A proline caps the start of a helix at one edge of this site on YtrA, an HTH-type transcriptional repressor from Actinomycetota. Beside it lie a polar loop and a helical face that mixes small hydrophobic residues with charged ones. The binder is a nanobody, numbered sequentially along its chain. All structures and binding effects here are computed, and only experiments could confirm them.

Target sequence: MAELGDWVRVDPHAARPLFDQLRTQIIAGIRDGQLTPGTRLPTVRELAGQINLAVNTVARAYRELEAAGILETRGRFGTFVARSDPADSAMATAAHTYVSTAKALGVGKGQAMRYVEAAFG

Starting nanobody: QVQLQESGGGLVQAGGSLRLSCVASGRPISSFNNVWFRQAPGKERKFVAAIYGGRTNYAESVKGRFTISRDNAKNTVHLQMNSLKPEDTAVYYCHSYEYRLGEDYWGKGTQVTVSS

In the starting model, the nanobody's N33, V35, F37, F47 and Y52 gather around the target's E64, A67 and A68. Framework residues E44 and R45 form salt bridges nearby, while CDR3 stretches from the target's R23 and I27 across to that proline, P86. Substitutions always belong to the nanobody, and each candidate is compared with the best design so far, the template.

The first candidate is Y52S in CDR2, where the tyrosine rests against the target's A68 and G69. Predicted binding is far weaker, and the model cannot place the nanobody reliably. Serine may be too short to engage this stretch of the target, though without a pose that is a guess.

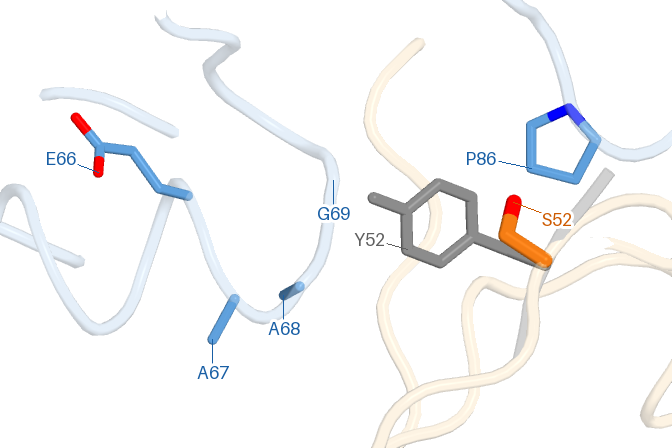
Y52S overlaid on the template's pose near A67, A68 and G69, with the old side chain gray, the new one orange and target residues blue. The close-ups each come from a single predicted structure, whose polar contacts are dashed; only those that persist from model to model count as bonds in the text.

Y97W enlarges a CDR3 tyrosine that lies against the target's I27 and I70. This candidate ranks far worse, with no dependable binding arrangement. Tryptophan normally suits isoleucine neighbors, so I suspect its double ring does not fit the available space.

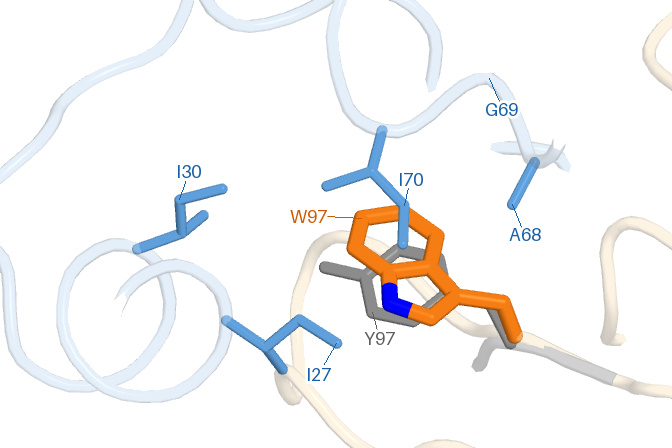
Y97W overlaid on the template's pose near I27, I30 and I70.

S31A removes a hydroxyl from a CDR1 residue that only grazes the target's P86. It is predicted to improve binding and becomes the template. The alanine brushes P86 and A87, and the nanobody's R100 now rests on A87. A methyl group may suit these nonpolar neighbors better, although the direct contact remains faint.

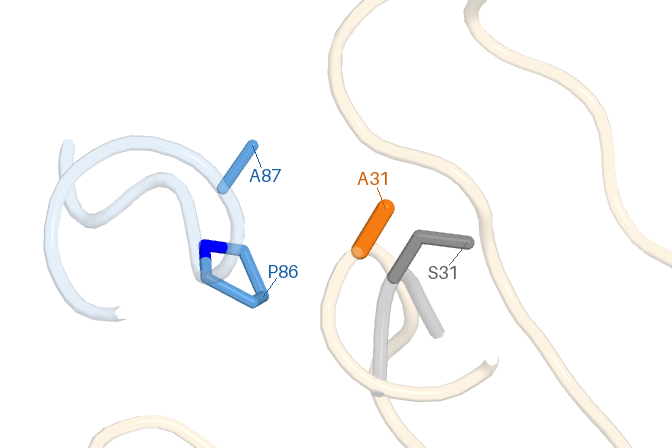
S31A beside the target's P86 and A87.

Next comes F32L/D104E. In CDR1, F32 skims the target's P86, while D104 in CDR3 forms a salt bridge with R23 and leans on I27. The pair ranks better and is carried forward. Both new residues keep the same partners. Elsewhere, the nanobody's Y52 gains a hydrogen bond to the G69 backbone and R100 leaves A87. Glutamate's extra reach might ease the salt bridge, but either substitution could be responsible.

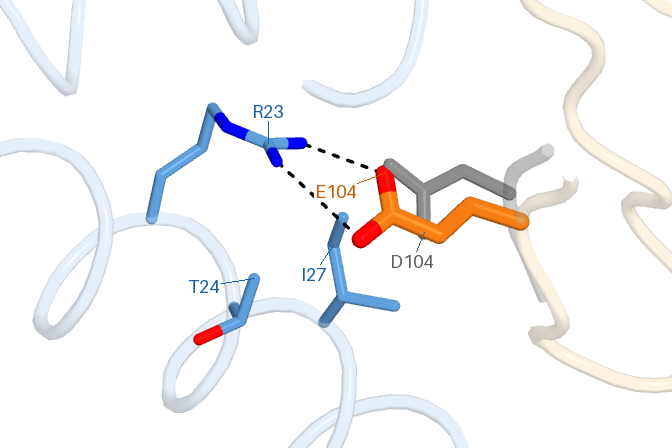
D104E with the target's R23, T24 and I27.

L32M revisits that CDR1 position, where leucine makes only glancing contact with the target's P86. Predicted binding is essentially unchanged, so leucine stays. Methionine is just as peripheral. The nanobody's N33 picks up a hydrogen bond to the G69 backbone, Y99 reaches P37 and R100 returns to A87, so extra contacts need not mean a better design.

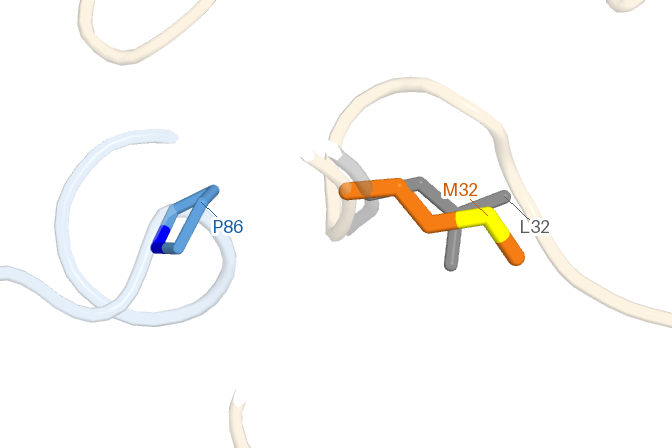
L32M next to the target's P86.

Y99D replaces a CDR3 tyrosine that lies along the target's R83, S84, D85 and P86 and hydrogen-bonds to the R83 backbone. This is predicted to be severely damaging, and no credible pose emerges. Aspartate gives up the ring's broad surface and would put a negative charge near D85, either of which could hurt.

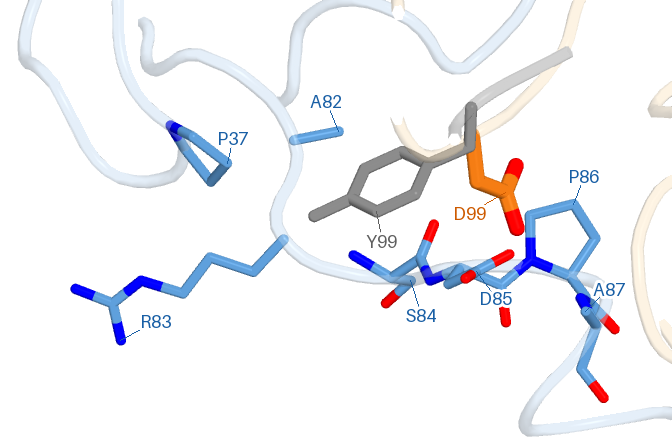
Y99D overlaid on the template's pose along R83, S84, D85 and P86.

With Y97N, a small amide replaces the ring that, in the current template, sits on the target's I70. The substitution is predicted to impair binding. Asparagine still touches I70 and adds a hydrogen bond to the A68 backbone, but the nanobody's Y99 shifts toward I30 and I70, losing R83, and Y52 loses its bond to G69. The tyrosine at 97 may help hold its neighbors in position.

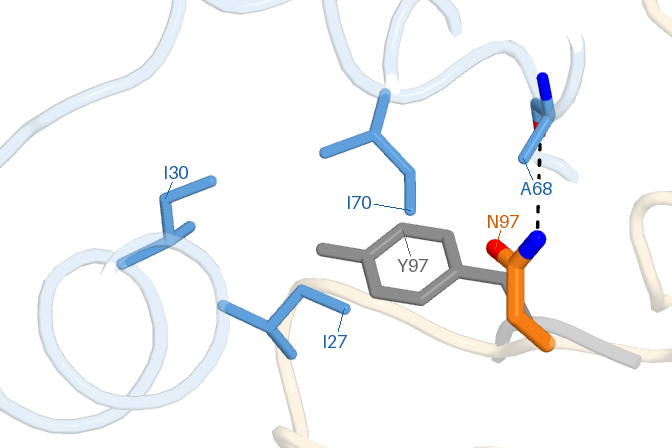
Y97N among the target's I27, I30, A68 and I70.

G53N adds a side chain to a CDR2 glycine that scarcely reaches the target's S89. The candidate ranks about level with the template and is not kept. Asparagine only brushes S84 and P86, which suggests a rim position with room to spare and little to grip.

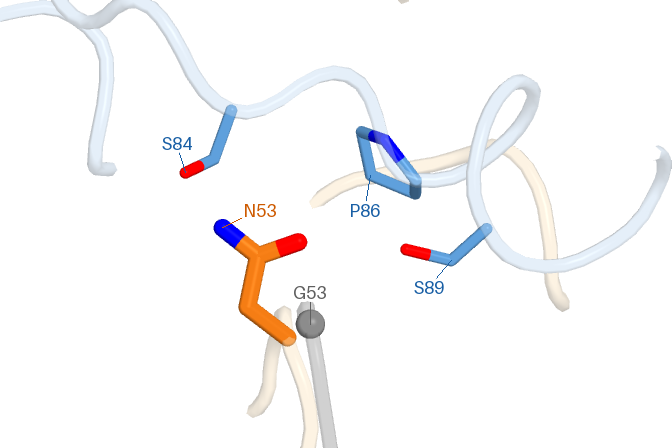
G53N near the target's S84, P86 and S89.

Y99N puts a neutral amide in place of the tyrosine spanning the target's R83 to P86. Predicted binding is much weaker. Asparagine hydrogen-bonds to the S84 backbone and touches P86, but no longer covers R83 or D85. The nanobody's R100 also loses D85, and E103 loses its salt bridge to R31. Since a neutral residue fares badly too, charge alone probably does not explain the aspartate result, and the missing ring is the likelier common cause.

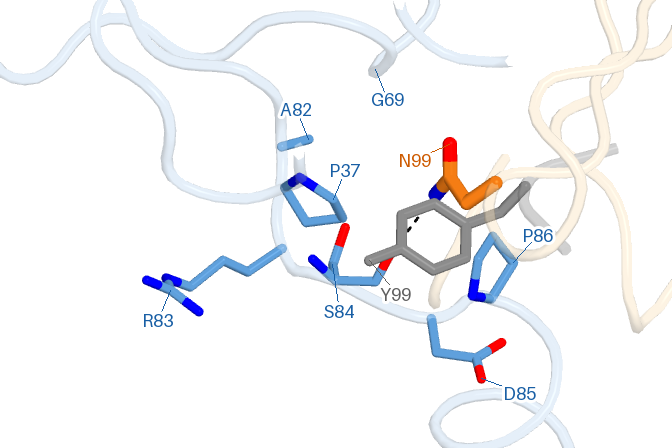
Y99N beside the target's R83, S84, D85 and P86.

S30W/E104Y introduces two aromatics. S30 in CDR1 lightly touches the target's P86, A87 and A90, while E104 pairs with R23 and lies against I27. Together they are predicted to diminish binding sharply, leaving the pose uncertain. Tyrosine cannot make the salt bridge and tryptophan may crowd the rim, but the two effects cannot be separated.

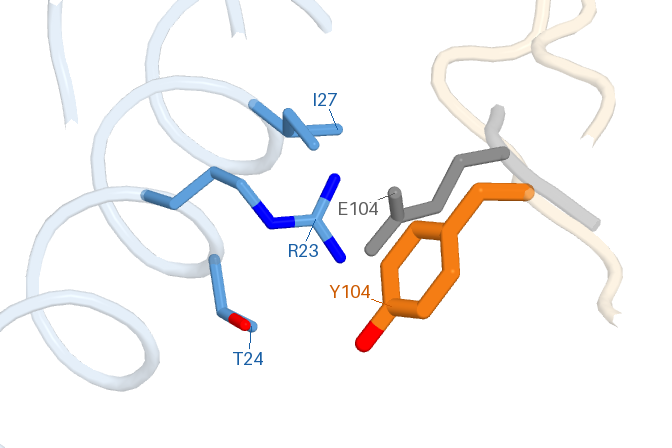
E104Y with the target's R23, T24 and I27.

Y99W/E104D enlarges the ring on the target's R83 to P86 stretch and shortens the acid paired with R23. This combination ranks worse. Tryptophan reaches I70 and A82 and hydrogen-bonds to the S84 backbone, but gives up R83, and the nanobody's R100 loses D85. Aspartate keeps both R23 and I27. The contacts change more around the tryptophan, though the shorter acid may share the cost.

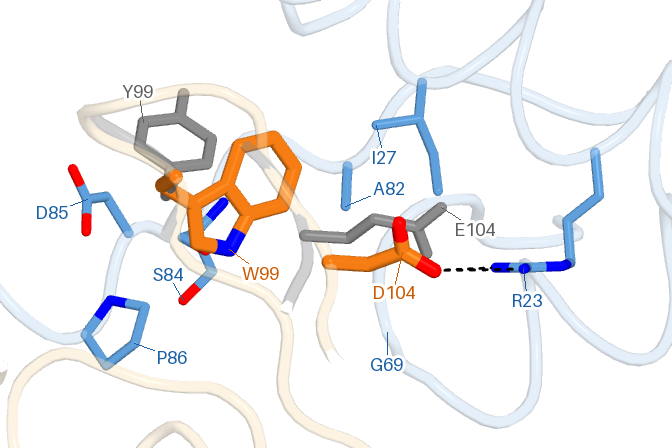
Y99W/E104D with the target's R23, I27, A82, S84, D85 and P86.

In Y52N/E103R, the tyrosine being replaced rests on the target's A68 and G69 and hydrogen-bonds to the G69 backbone, while the CDR3 glutamate forms a salt bridge with R31. The pair is predicted to boost binding and becomes the new template. N52 hydrogen-bonds to the A67 backbone, and R103 lies against R31 despite their shared positive charge.

Arginines can stack on one another, but the contacts do not really explain why trading away a salt bridge works out, and neither substitution is tested alone. Position 52 evidently can do without a ring in this setting, perhaps because asparagine reaches a backbone partner that serine cannot.

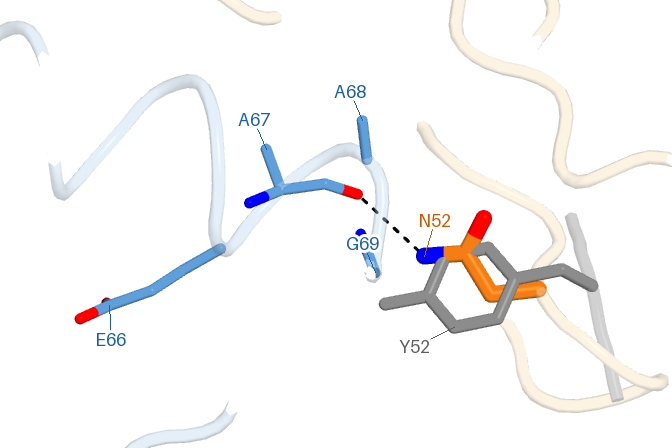
Y52N beside the target's E66, A67, A68 and G69.

H95W/R100H changes two CDR3 residues. H95 is only marginally in contact with the target's R23 and A68, whereas R100 now forms salt bridges with D85 and D88 and rests on A87. Predicted binding is weaker. W95 settles against A68 and I70, but H100 finds no lasting partner, and the nanobody's Y99 loses P86. Histidine is shorter and mostly uncharged, so the lost salt bridges are a plausible cause, although tryptophan may contribute.

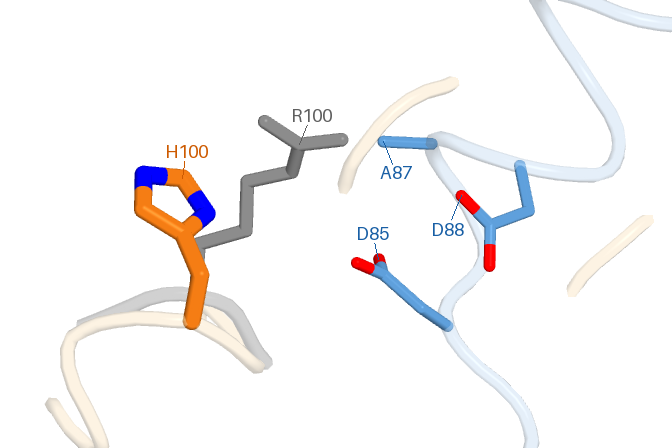
R100H near the target's D85, A87 and D88.

Y97F removes just the hydroxyl from the tyrosine on the target's I70. The candidate ranks worse. Phenylalanine contacts both I27 and I70, while the nanobody's Y99 slides toward P37 and A82 and off P86. No hydrogen bond from the hydroxyl is evident, so its role is unclear. Taken with the tryptophan and asparagine results, this suggests that both size and polarity matter here.

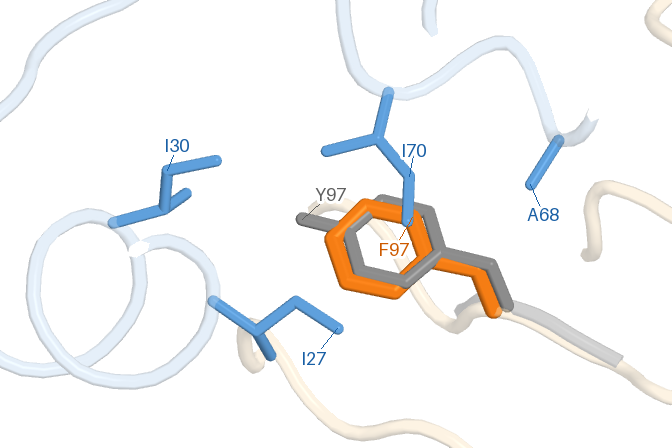
Y97F among the target's I27, I30, A68 and I70.

S30I places a branched hydrophobe where serine skims the target's P86, A87 and A90. It is predicted to be tolerated, with no real gain, and the template keeps serine. Isoleucine does rest on A90, but that small patch at the edge probably offers too little to matter.

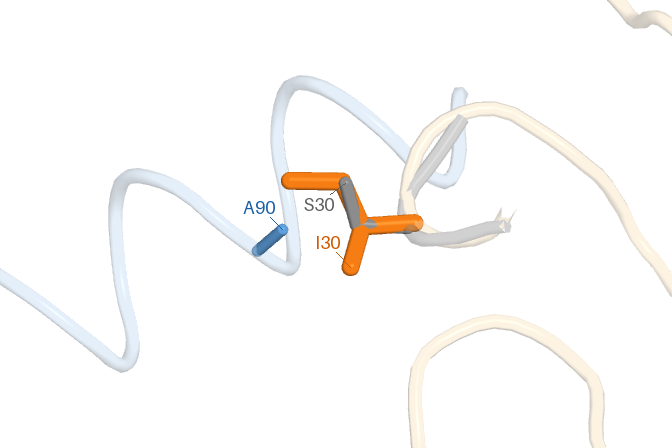
S30I next to the target's A90.

A31G/Y99W strips the methyl that brushes the target's P86 and A87, and replaces the tyrosine that covers R83 to P86 and now hydrogen-bonds to the A82 and R83 backbone. The pair is predicted to impair binding. Glycine stays peripheral, while tryptophan turns toward I30, I70 and V81, bonds to the S84 backbone and leaves R83 and P86. The nanobody also loses the N52 bond to A67 and the R100 bridge to D85. Both candidates with W99 abandon R83, which hints at a poor fit, though each carries a second substitution.

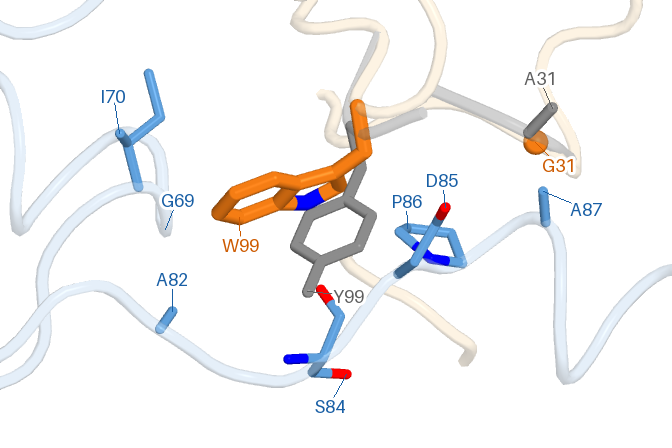
A31G/Y99W with the target's I70, A82, S84, D85, P86 and A87.

Y99N/E104I replaces that same tyrosine on the target's R83 to P86 stretch, along with the glutamate that contacts R23 and I27. It ranks far worse, and the model settles on no trustworthy pose. Isoleucine might suit I27, but cannot pair with R23. Y99N alone was already very costly in an earlier template, so this says little about position 104.

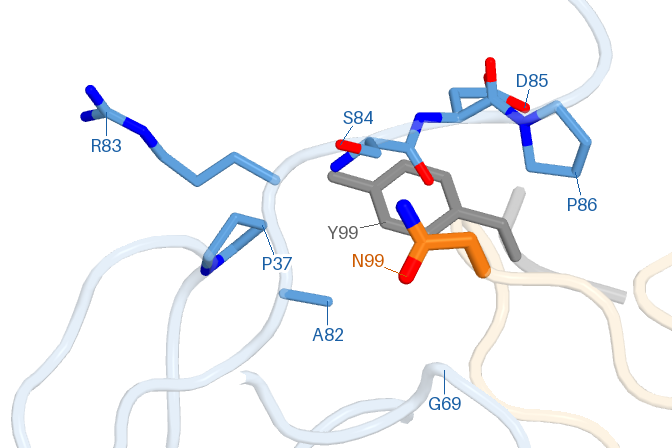
Y99N overlaid on the template's pose along A82, R83, S84, D85 and P86.

The best design overall carries S31A/F32L/Y52N/E103R/D104E. Its predicted binding is far stronger than that of the starting nanobody, and its interface is modelled with confidence.

Final nanobody: QVQLQESGGGLVQAGGSLRLSCVASGRPISALNNVWFRQAPGKERKFVAAINGGRTNYAESVKGRFTISRDNAKNTVHLQMNSLKPEDTAVYYCHSYEYRLGREYWGKGTQVTVSS

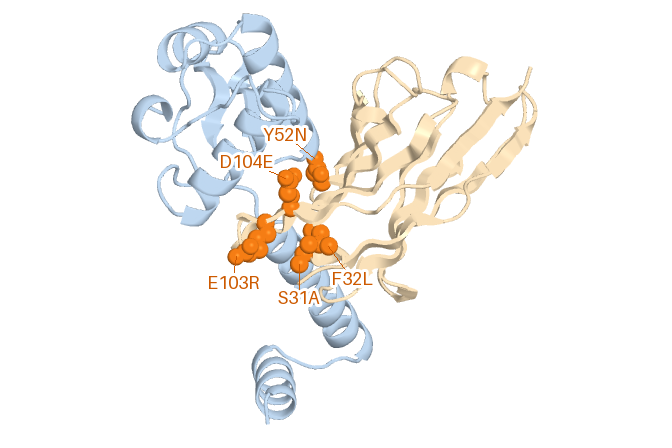
The final complex, with the target pale blue, the nanobody pale orange and side chains that differ from the start shown as orange spheres.

For this target, the predictions most clearly favor two CDR3 tyrosines: Y97 on the target's I70, and Y99 along R83 to P86, where it also bonds to the backbone. Around them, they favor arginine at 100 facing the target's D85 and D88, and an acid at 104 facing R23, with glutamate in the best design. Asparagine at 52, bonded to the A67 backbone, and arginine at 103 are favored as a pair. These charge and hydrogen-bond preferences rest largely on combined substitutions, so they are less certain.

At the rim, alanine is preferred to serine at 31, while the single substitutions at 30, 32 and 53 make little predicted difference. The nanobody's N33, V35, F37 and F47 stay on the target's E64 to A68 stretch, and E44 and R45 pair with R60, D20 and E64, but none of these nanobody positions is varied. The predictions argue against serine at 52, small polar residues at 97 or 99, and swapping either tyrosine for another aromatic, even when the replacement appears to touch more of the target.